User: A tyrosine stands out at one end of a largely helical site on this AraC family transcriptional regulator from Clostridium perfringens.

Target: NIELNNKNDYFKEFIKSDILQILIHIKRNHVEKNSSLIKIKDNNKILMVREIINYLKENYKEEISIDHICNHVAFSKYYTCRTFKEVTGQTILDYINHIRCINARNLILYNGYTISESAYKSGFNNLSYFSKTYKKYMGLLPSEEKNT

Starting minibinder: GYEDMSEEELEEFVDETTDNVINMAKEQLDEAGASSFIQDIVMSFIAENGLVEKYRAKQKSRVRKAKTDDDIDEIVYDISYEILVEAMTRLLQ

Structure prediction before any mutation:
């Protein structure tokens, strides 16, 4: 089957030609990335953290899954958590609690909700924990906010 | 630091980053303009020949010497690059 073998040989050479061209581009991209490596690394970390923060802002009122966050950014749990703390100075959990407290403060001060309602609407499940966390981030207890 | 990891902690860390190495290999192929057909050929060759496993010891050695998270990112990129170069070079033979 000489004609069939010749077509198969042409197909193999076609594939090898494509692979060679792609390999050349990969090697060239490698050289270029090493020249810009520090800038690219910092930008990638900032973009990753921005994406995590956006996810938290949309979901902080609900229970947060670290696994879902890591899948969303396509990095390991260890790398994701460490990078977030490196860039923001806070753990992911600390960040969640901080934005929950900001929302609760707004509900207490400007929306007429009780302290209890504001805690639960902001994603807290324990009022004692809420009060302690609120003081940590806001500098005063929730009960002290309405002091005139 | 990463250099203080136990052997067990290092194994777990490397296991957790394996998907990152695979995904980075795909990203490099895509950035280089590889069609989905060529990407499938290369990634199938990598899987069928155990290339991720072959480079695991090198990945572990580099992670143990890493000092920063930027070093980890560089390791993931470099390991995926080496795997691609080997796979594609062998496919050309």
């Amino acid at each position: 089957n000489i004609e069939l073998n010749n077509k198969n040989d042409y197909f193999k050479e076609f594939i090898k030609s494509d692979i060679l061209q792609i390999l050349i581009h990969i090697k060239r991209n490698h050289v270029e990335k090493n020249s810009s490596l520090i800038k690219i690394k910092d930008n990638n970390k900032i973009l990753m953290v921005r994406e995590i923060i956006n996810y938290l802002k949309e979901n902080y009122k609900e229970e947060i899954s670290i696994d879902h966050i890591c899948n969303h950014v396509a990095f390991s749990k260890y790398y994701t958590c460490r990078t977030f703390k490196e860039v923001t100075g806070q753990t992911i959990l600390d960040y969640i609690n901080h934005i929950r407290c900001i929302n609760a403060r707004n509900l207490i001060l400007y929306n007429g909700y009780t302290i209890s309602e504001s805690a639960y609407k902001s994603g807290f499940n324990n009022l004692s924990y809420f009060s302690k966390t609120y003081k940590k981030y806001m500098g005063l207890l929730p009960s002290e906010e309405k002091n005139t | 630091g990463y250099e203080d990891m136990s052997e067990e902690e290092l194994e777990e860390f490397v296991d957790e980053t394996t998907d990152n190495v695979i995904n980075m290999a795909k990203e490099q192929l895509d950035e280089a303009g590889a069609s989905s057909f060529i990407q499938d050929i290369v990634m199938s060759f990598i899987a069928e020949n155990g290339l991720v496993e072959k480079y695991r010891a090198k990945q572990k050695s580099r992670v143990r010497k890493a000092k920063t998270d930027d070093d980890i990112d560089e390791i993931v990129y470099d390991i995926s690059y080496e795997i691609l170069v080997e796979a594609m070079t062998r496919l050309l033979q």

How do they meet?

Expert: That tyrosine, Tyr78, lies against binder Phe13, while binder Tyr81, Met88, Leu91 and Leu92 line the target helix from Lys16 to His30. All structures and binding effects here come from computation, not experiment.

User: Each round changes the baseline, the best binder so far. What about glutamine in place of Tyr2 and threonine in place of Phe37?

Expert: Computed binding holds level, so the baseline stays. Position 37 leaves target Phe11 and Ile15, but the pose shifts and binder Ile38 reaches Ile15, perhaps compensating.

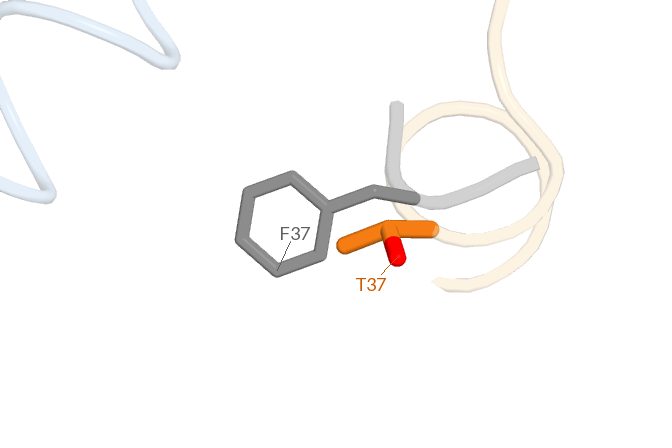
Threonine (orange, new) in place of Phe37 (gray, old) is overlaid in the new pose, with no target residue (otherwise blue) near enough to draw. Each close-up shows one of several predicted models, with close polar atoms joined by dashes; the description keeps to bonds found in a majority of the models.

User: Phenylalanine in place of Glu16 and lysine in place of Asp70?

Expert: Computed binding barely moves, and neither is kept. Asp70's links to target Lys41 and Lys45 vanish, so they seem dispensable.

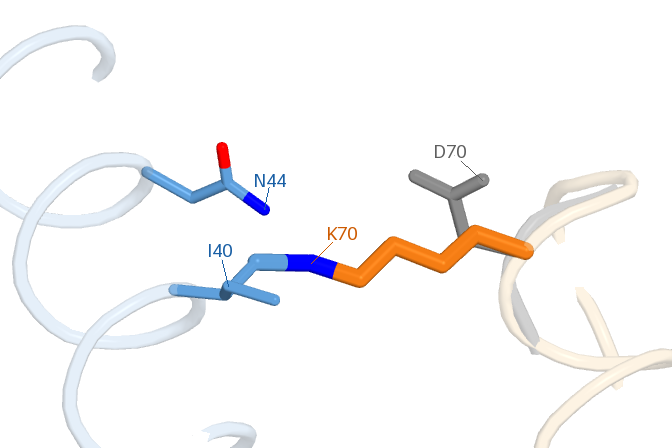
Lysine in place of Asp70, overlaid in the new pose near target Ile40 and Asn44.

User: Serine in place of Asp73 and methionine in place of Tyr81?

Expert: Computed binding goes down, and no reliable pose emerges. Tyr81's ring had covered target Ile26, Lys27 and His30, which flexible methionine may do poorly.

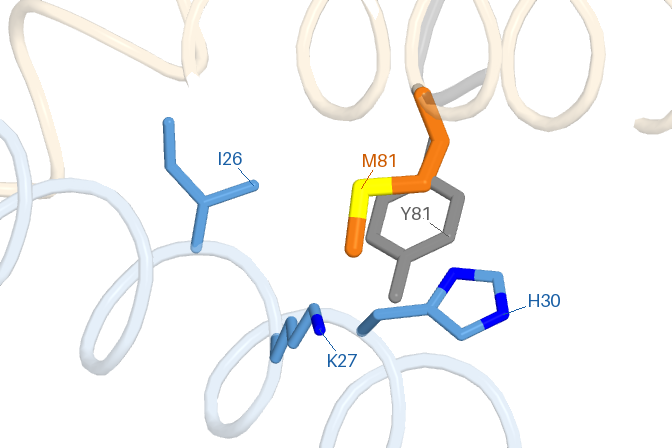
Methionine in place of Tyr81, overlaid on the earlier pose by target Ile26, Lys27 and His30.

User: Histidine in place of Ile38 and tyrosine in place of Asp69?

Expert: Computed binding is about the same, so the baseline stands. His38 hydrogen-bonds to target Asp18 but loses Ile19, while position 69 trades target Arg82 for Tyr78.

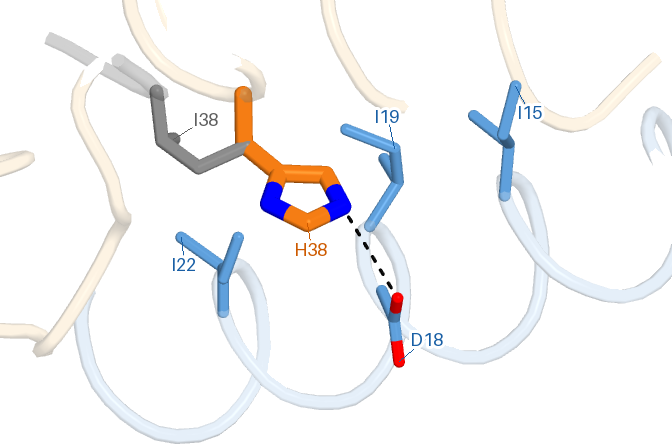
Histidine in place of Ile38, among target Ile15, Asp18, Ile19 and Ile22.

User: Leucine in place of Ala32 and glutamate in place of Leu91?

Expert: Down goes computed binding, with no trustworthy pose. Leucine may crowd target His25 and Ile26, or glutamate's charge may suit nonpolar target Ile19 poorly.

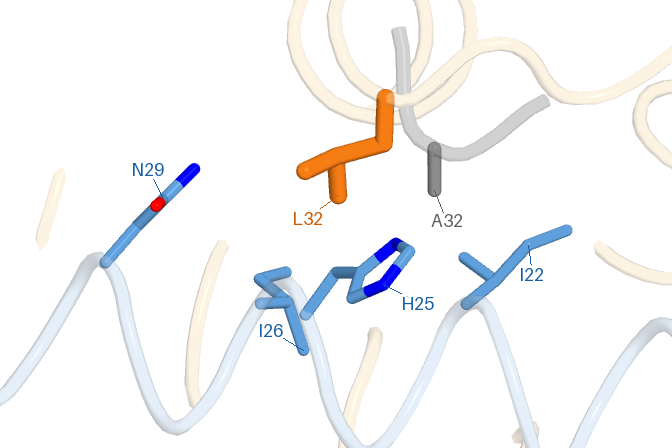
Leucine in place of Ala32, near target His25 and Ile26.

User: Phenylalanine in place of Tyr2 and aspartate in place of Asn20?

Expert: Computed binding goes up, and both enter the baseline. The old residues only grazed the target. Now Phe2 rests on its Tyr78, while Asp20, a good acceptor, hydrogen-bonds to its Ser76 side chain and backbone.

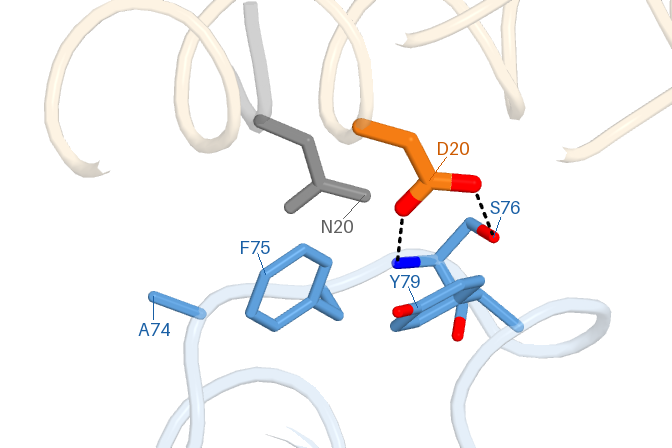
Aspartate in place of Asn20, beside target Phe75, Ser76 and Tyr79.

User: Alanine in place of Phe13 and leucine in place of Thr89?

Expert: This round sends computed binding down. Leu89 settles against target Leu23, but losing Phe13's ring from target Tyr78 probably outweighs that.

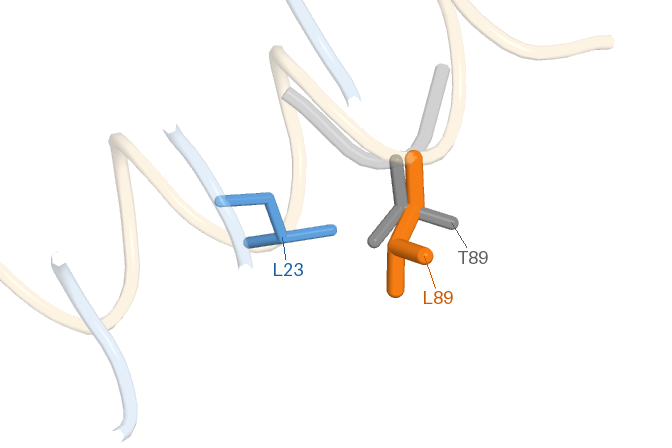
Leucine in place of Thr89, beside target Leu23.

User: Leucine in place of Tyr81 and alanine in place of Leu91?

Expert: Computed binding drops. Both smaller side chains cover less: Leu81 retains only target His30, and Ala91 hardly reaches target Ile19.

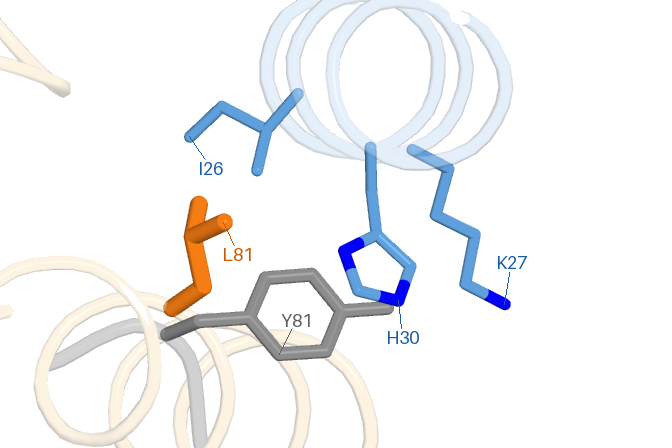
Leucine in place of Tyr81, with target Ile26, Lys27 and His30.

User: Alanine in place of both Asp19 and Asn23, valine in place of Glu31, and arginine in place of Phe37?

Expert: Computed binding rises, and all four are kept. Both alanines meet target Phe75, and position 31 moves from target Leu37 to Ile40. These nonpolar matches plausibly outweigh Asn23's lost hydrogen bond and Arg37's faint contact with target Phe11 and Ile15.

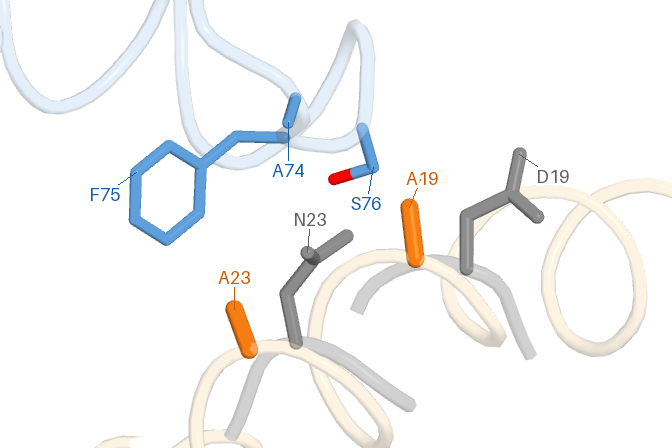
Alanines in place of Asp19 and Asn23, near target Ala74, Phe75 and Ser76.

User: Serine in place of Ala23 and asparagine in place of Asp69?

Expert: Computed binding goes down. Binder positions 19 and 23 release target Phe75, and neutral Asn69 loses the salt bridge to target Arg82 and hydrogen bond to Tyr78. Either change could be responsible.

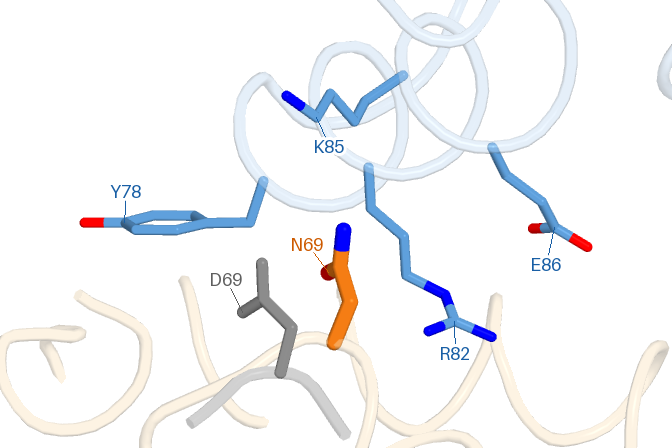
Asparagine in place of Asp69, near target Tyr78 and Arg82.

User: Glutamine in place of Ala34 and asparagine in place of Asp73?

Expert: Computed binding goes down sharply. Position 34 still meets target Ile22, but Asp73's salt bridges to target Lys41 and Arg82 disappear, making lost charge the likelier cause.

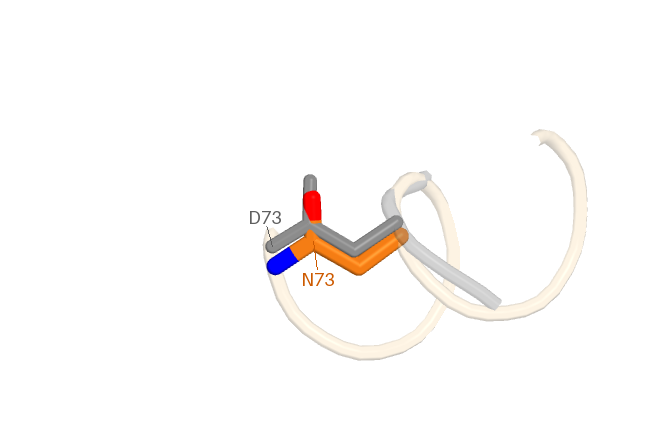
Asparagine in place of Asp73, overlaid in the new pose with no target residue nearby.

User: Tryptophan in place of Phe13 and glutamine in place of Glu27?

Expert: That brings computed binding down. Trp13 keeps target Tyr78, but binder Phe2 loses it, perhaps displaced by the larger ring. Gln27 exchanges target Ile40 for Phe75.

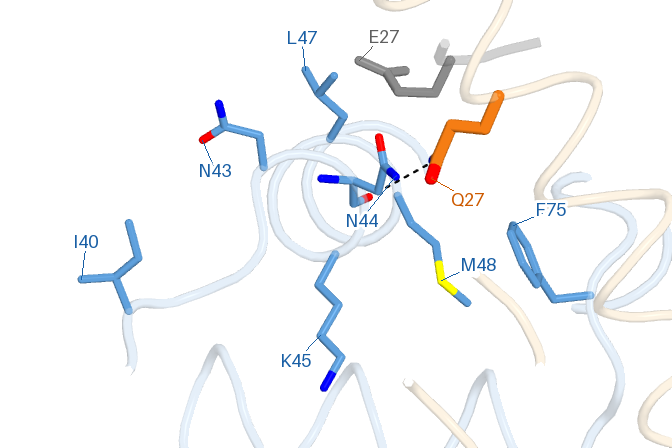
Glutamine in place of Glu27, near target Ile40, Asn44 and Phe75.

User: Leucine in place of Phe2, arginine in place of Ala23, serine in place of Gly33, and threonine in place of Asp73?

Expert: Computed binding falls steeply, leaving no dependable pose to interpret. Removing Asp73's charge or forcing arginine against target Phe75 could contribute.

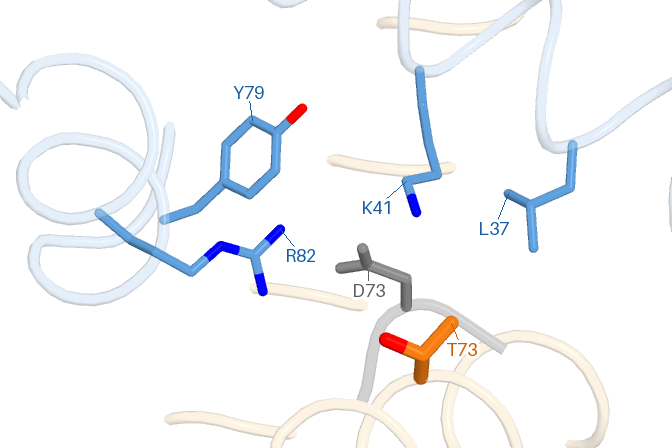
Threonine in place of Asp73, overlaid on the earlier pose by target Lys41 and Arg82.

User: Leucine in place of both Asp69 and Met88, phenylalanine in place of Tyr77, and lysine in place of Leu92?

Expert: Computed binding goes far down, and the binder's placement becomes uncertain. The old residues bridged to target Arg82 and covered its Ile19, Leu20 and Leu37, but no single change can be blamed.

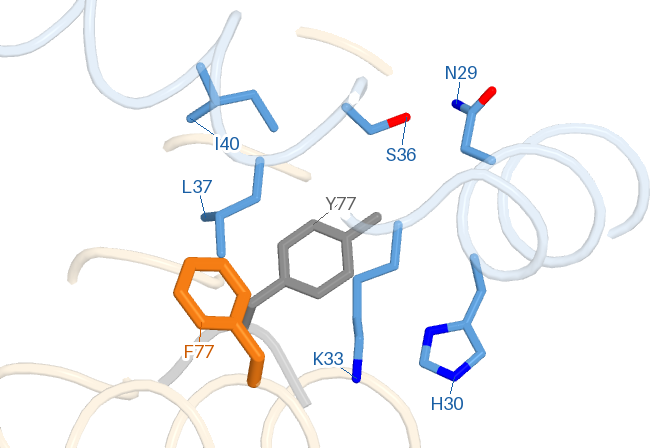
Phenylalanine in place of Tyr77, overlaid on the earlier pose by target Lys33, Leu37 and Ile40.

User: Serine in place of Gly1 and glycine in place of Glu27?

Expert: Up goes computed binding, giving a new baseline. Ser1 makes no lasting contact, and Gly27 largely gives up target Ile40 and Asn44. The benefit may be indirect, as binder Gln28 now reaches Ile40 and binder Met24 meets target Leu37.

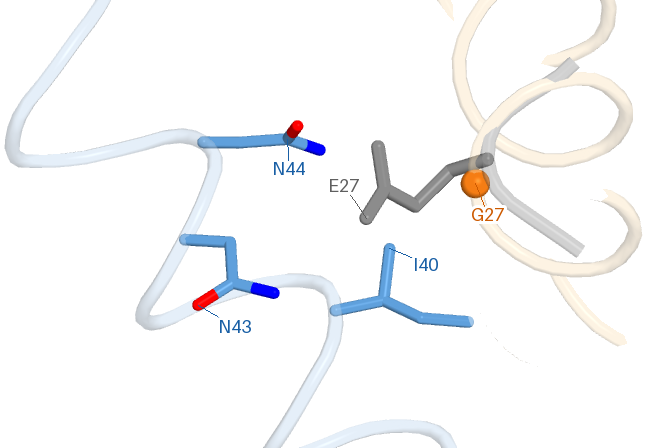
Glycine in place of Glu27, near target Ile40, Asn43 and Asn44.

User: Phenylalanine in place of Met24 and tyrosine in place of Arg37?

Expert: Computed binding goes up, and both are kept. Phe24 retains target Leu37 and Ile40 and adds Tyr79, while Tyr37 regains target Phe11 and Ile15. Broad rings probably suit these nonpolar patches.

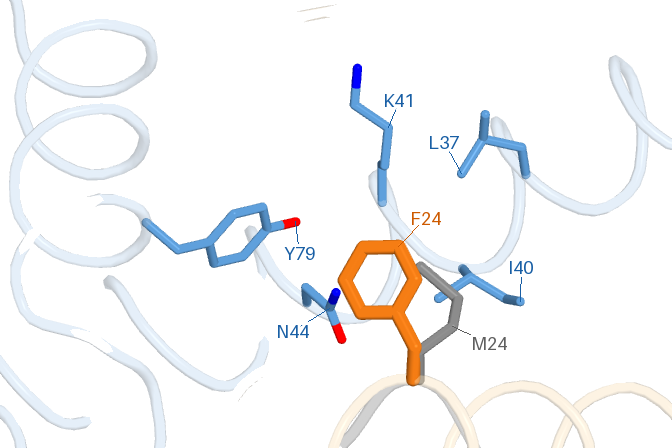
Phenylalanine in place of Met24, among target Leu37, Ile40 and Tyr79.

User: Which design is best overall?

Expert: That latest baseline, with computed binding far above the start: SFEDMSEEELEEFVDETTADVIAFAKGQLDVAGASSYIQDIVMSFIAENGLVEKYRAKQKSRVRKAKTDDDIDEIVYDISYEILVEAMTRLLQ

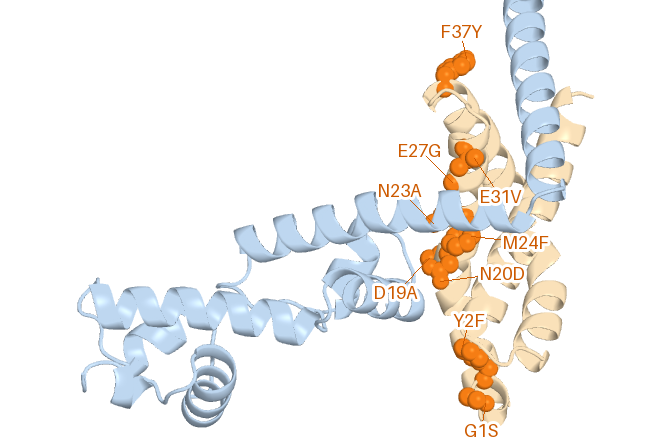
The final complex, with the target pale blue, the binder pale orange and side chains that differ from the start as orange spheres.

User: What does this target want from a binder?

Expert: Changes came in groups, so individual roles are inferred. The predictions favor phenylalanines at binder positions 2 and 13 around target Tyr78, alanines at 19 and 23 against target Phe75, and rings at 24 and 37, though 37 is tolerant. They also favor aspartates: at 20 for target Ser76, and at 69 and 73 for the target's basic Lys41 and Arg82 patch. Binder Tyr77, Tyr81, Met88, Leu91 and Leu92 supply large, mostly nonpolar surfaces along the target's helices.

They argue against neutralizing those aspartates once their salt bridges form, shrinking positions 13, 81 or 91, making 23 polar, or putting charge at 91 or 92.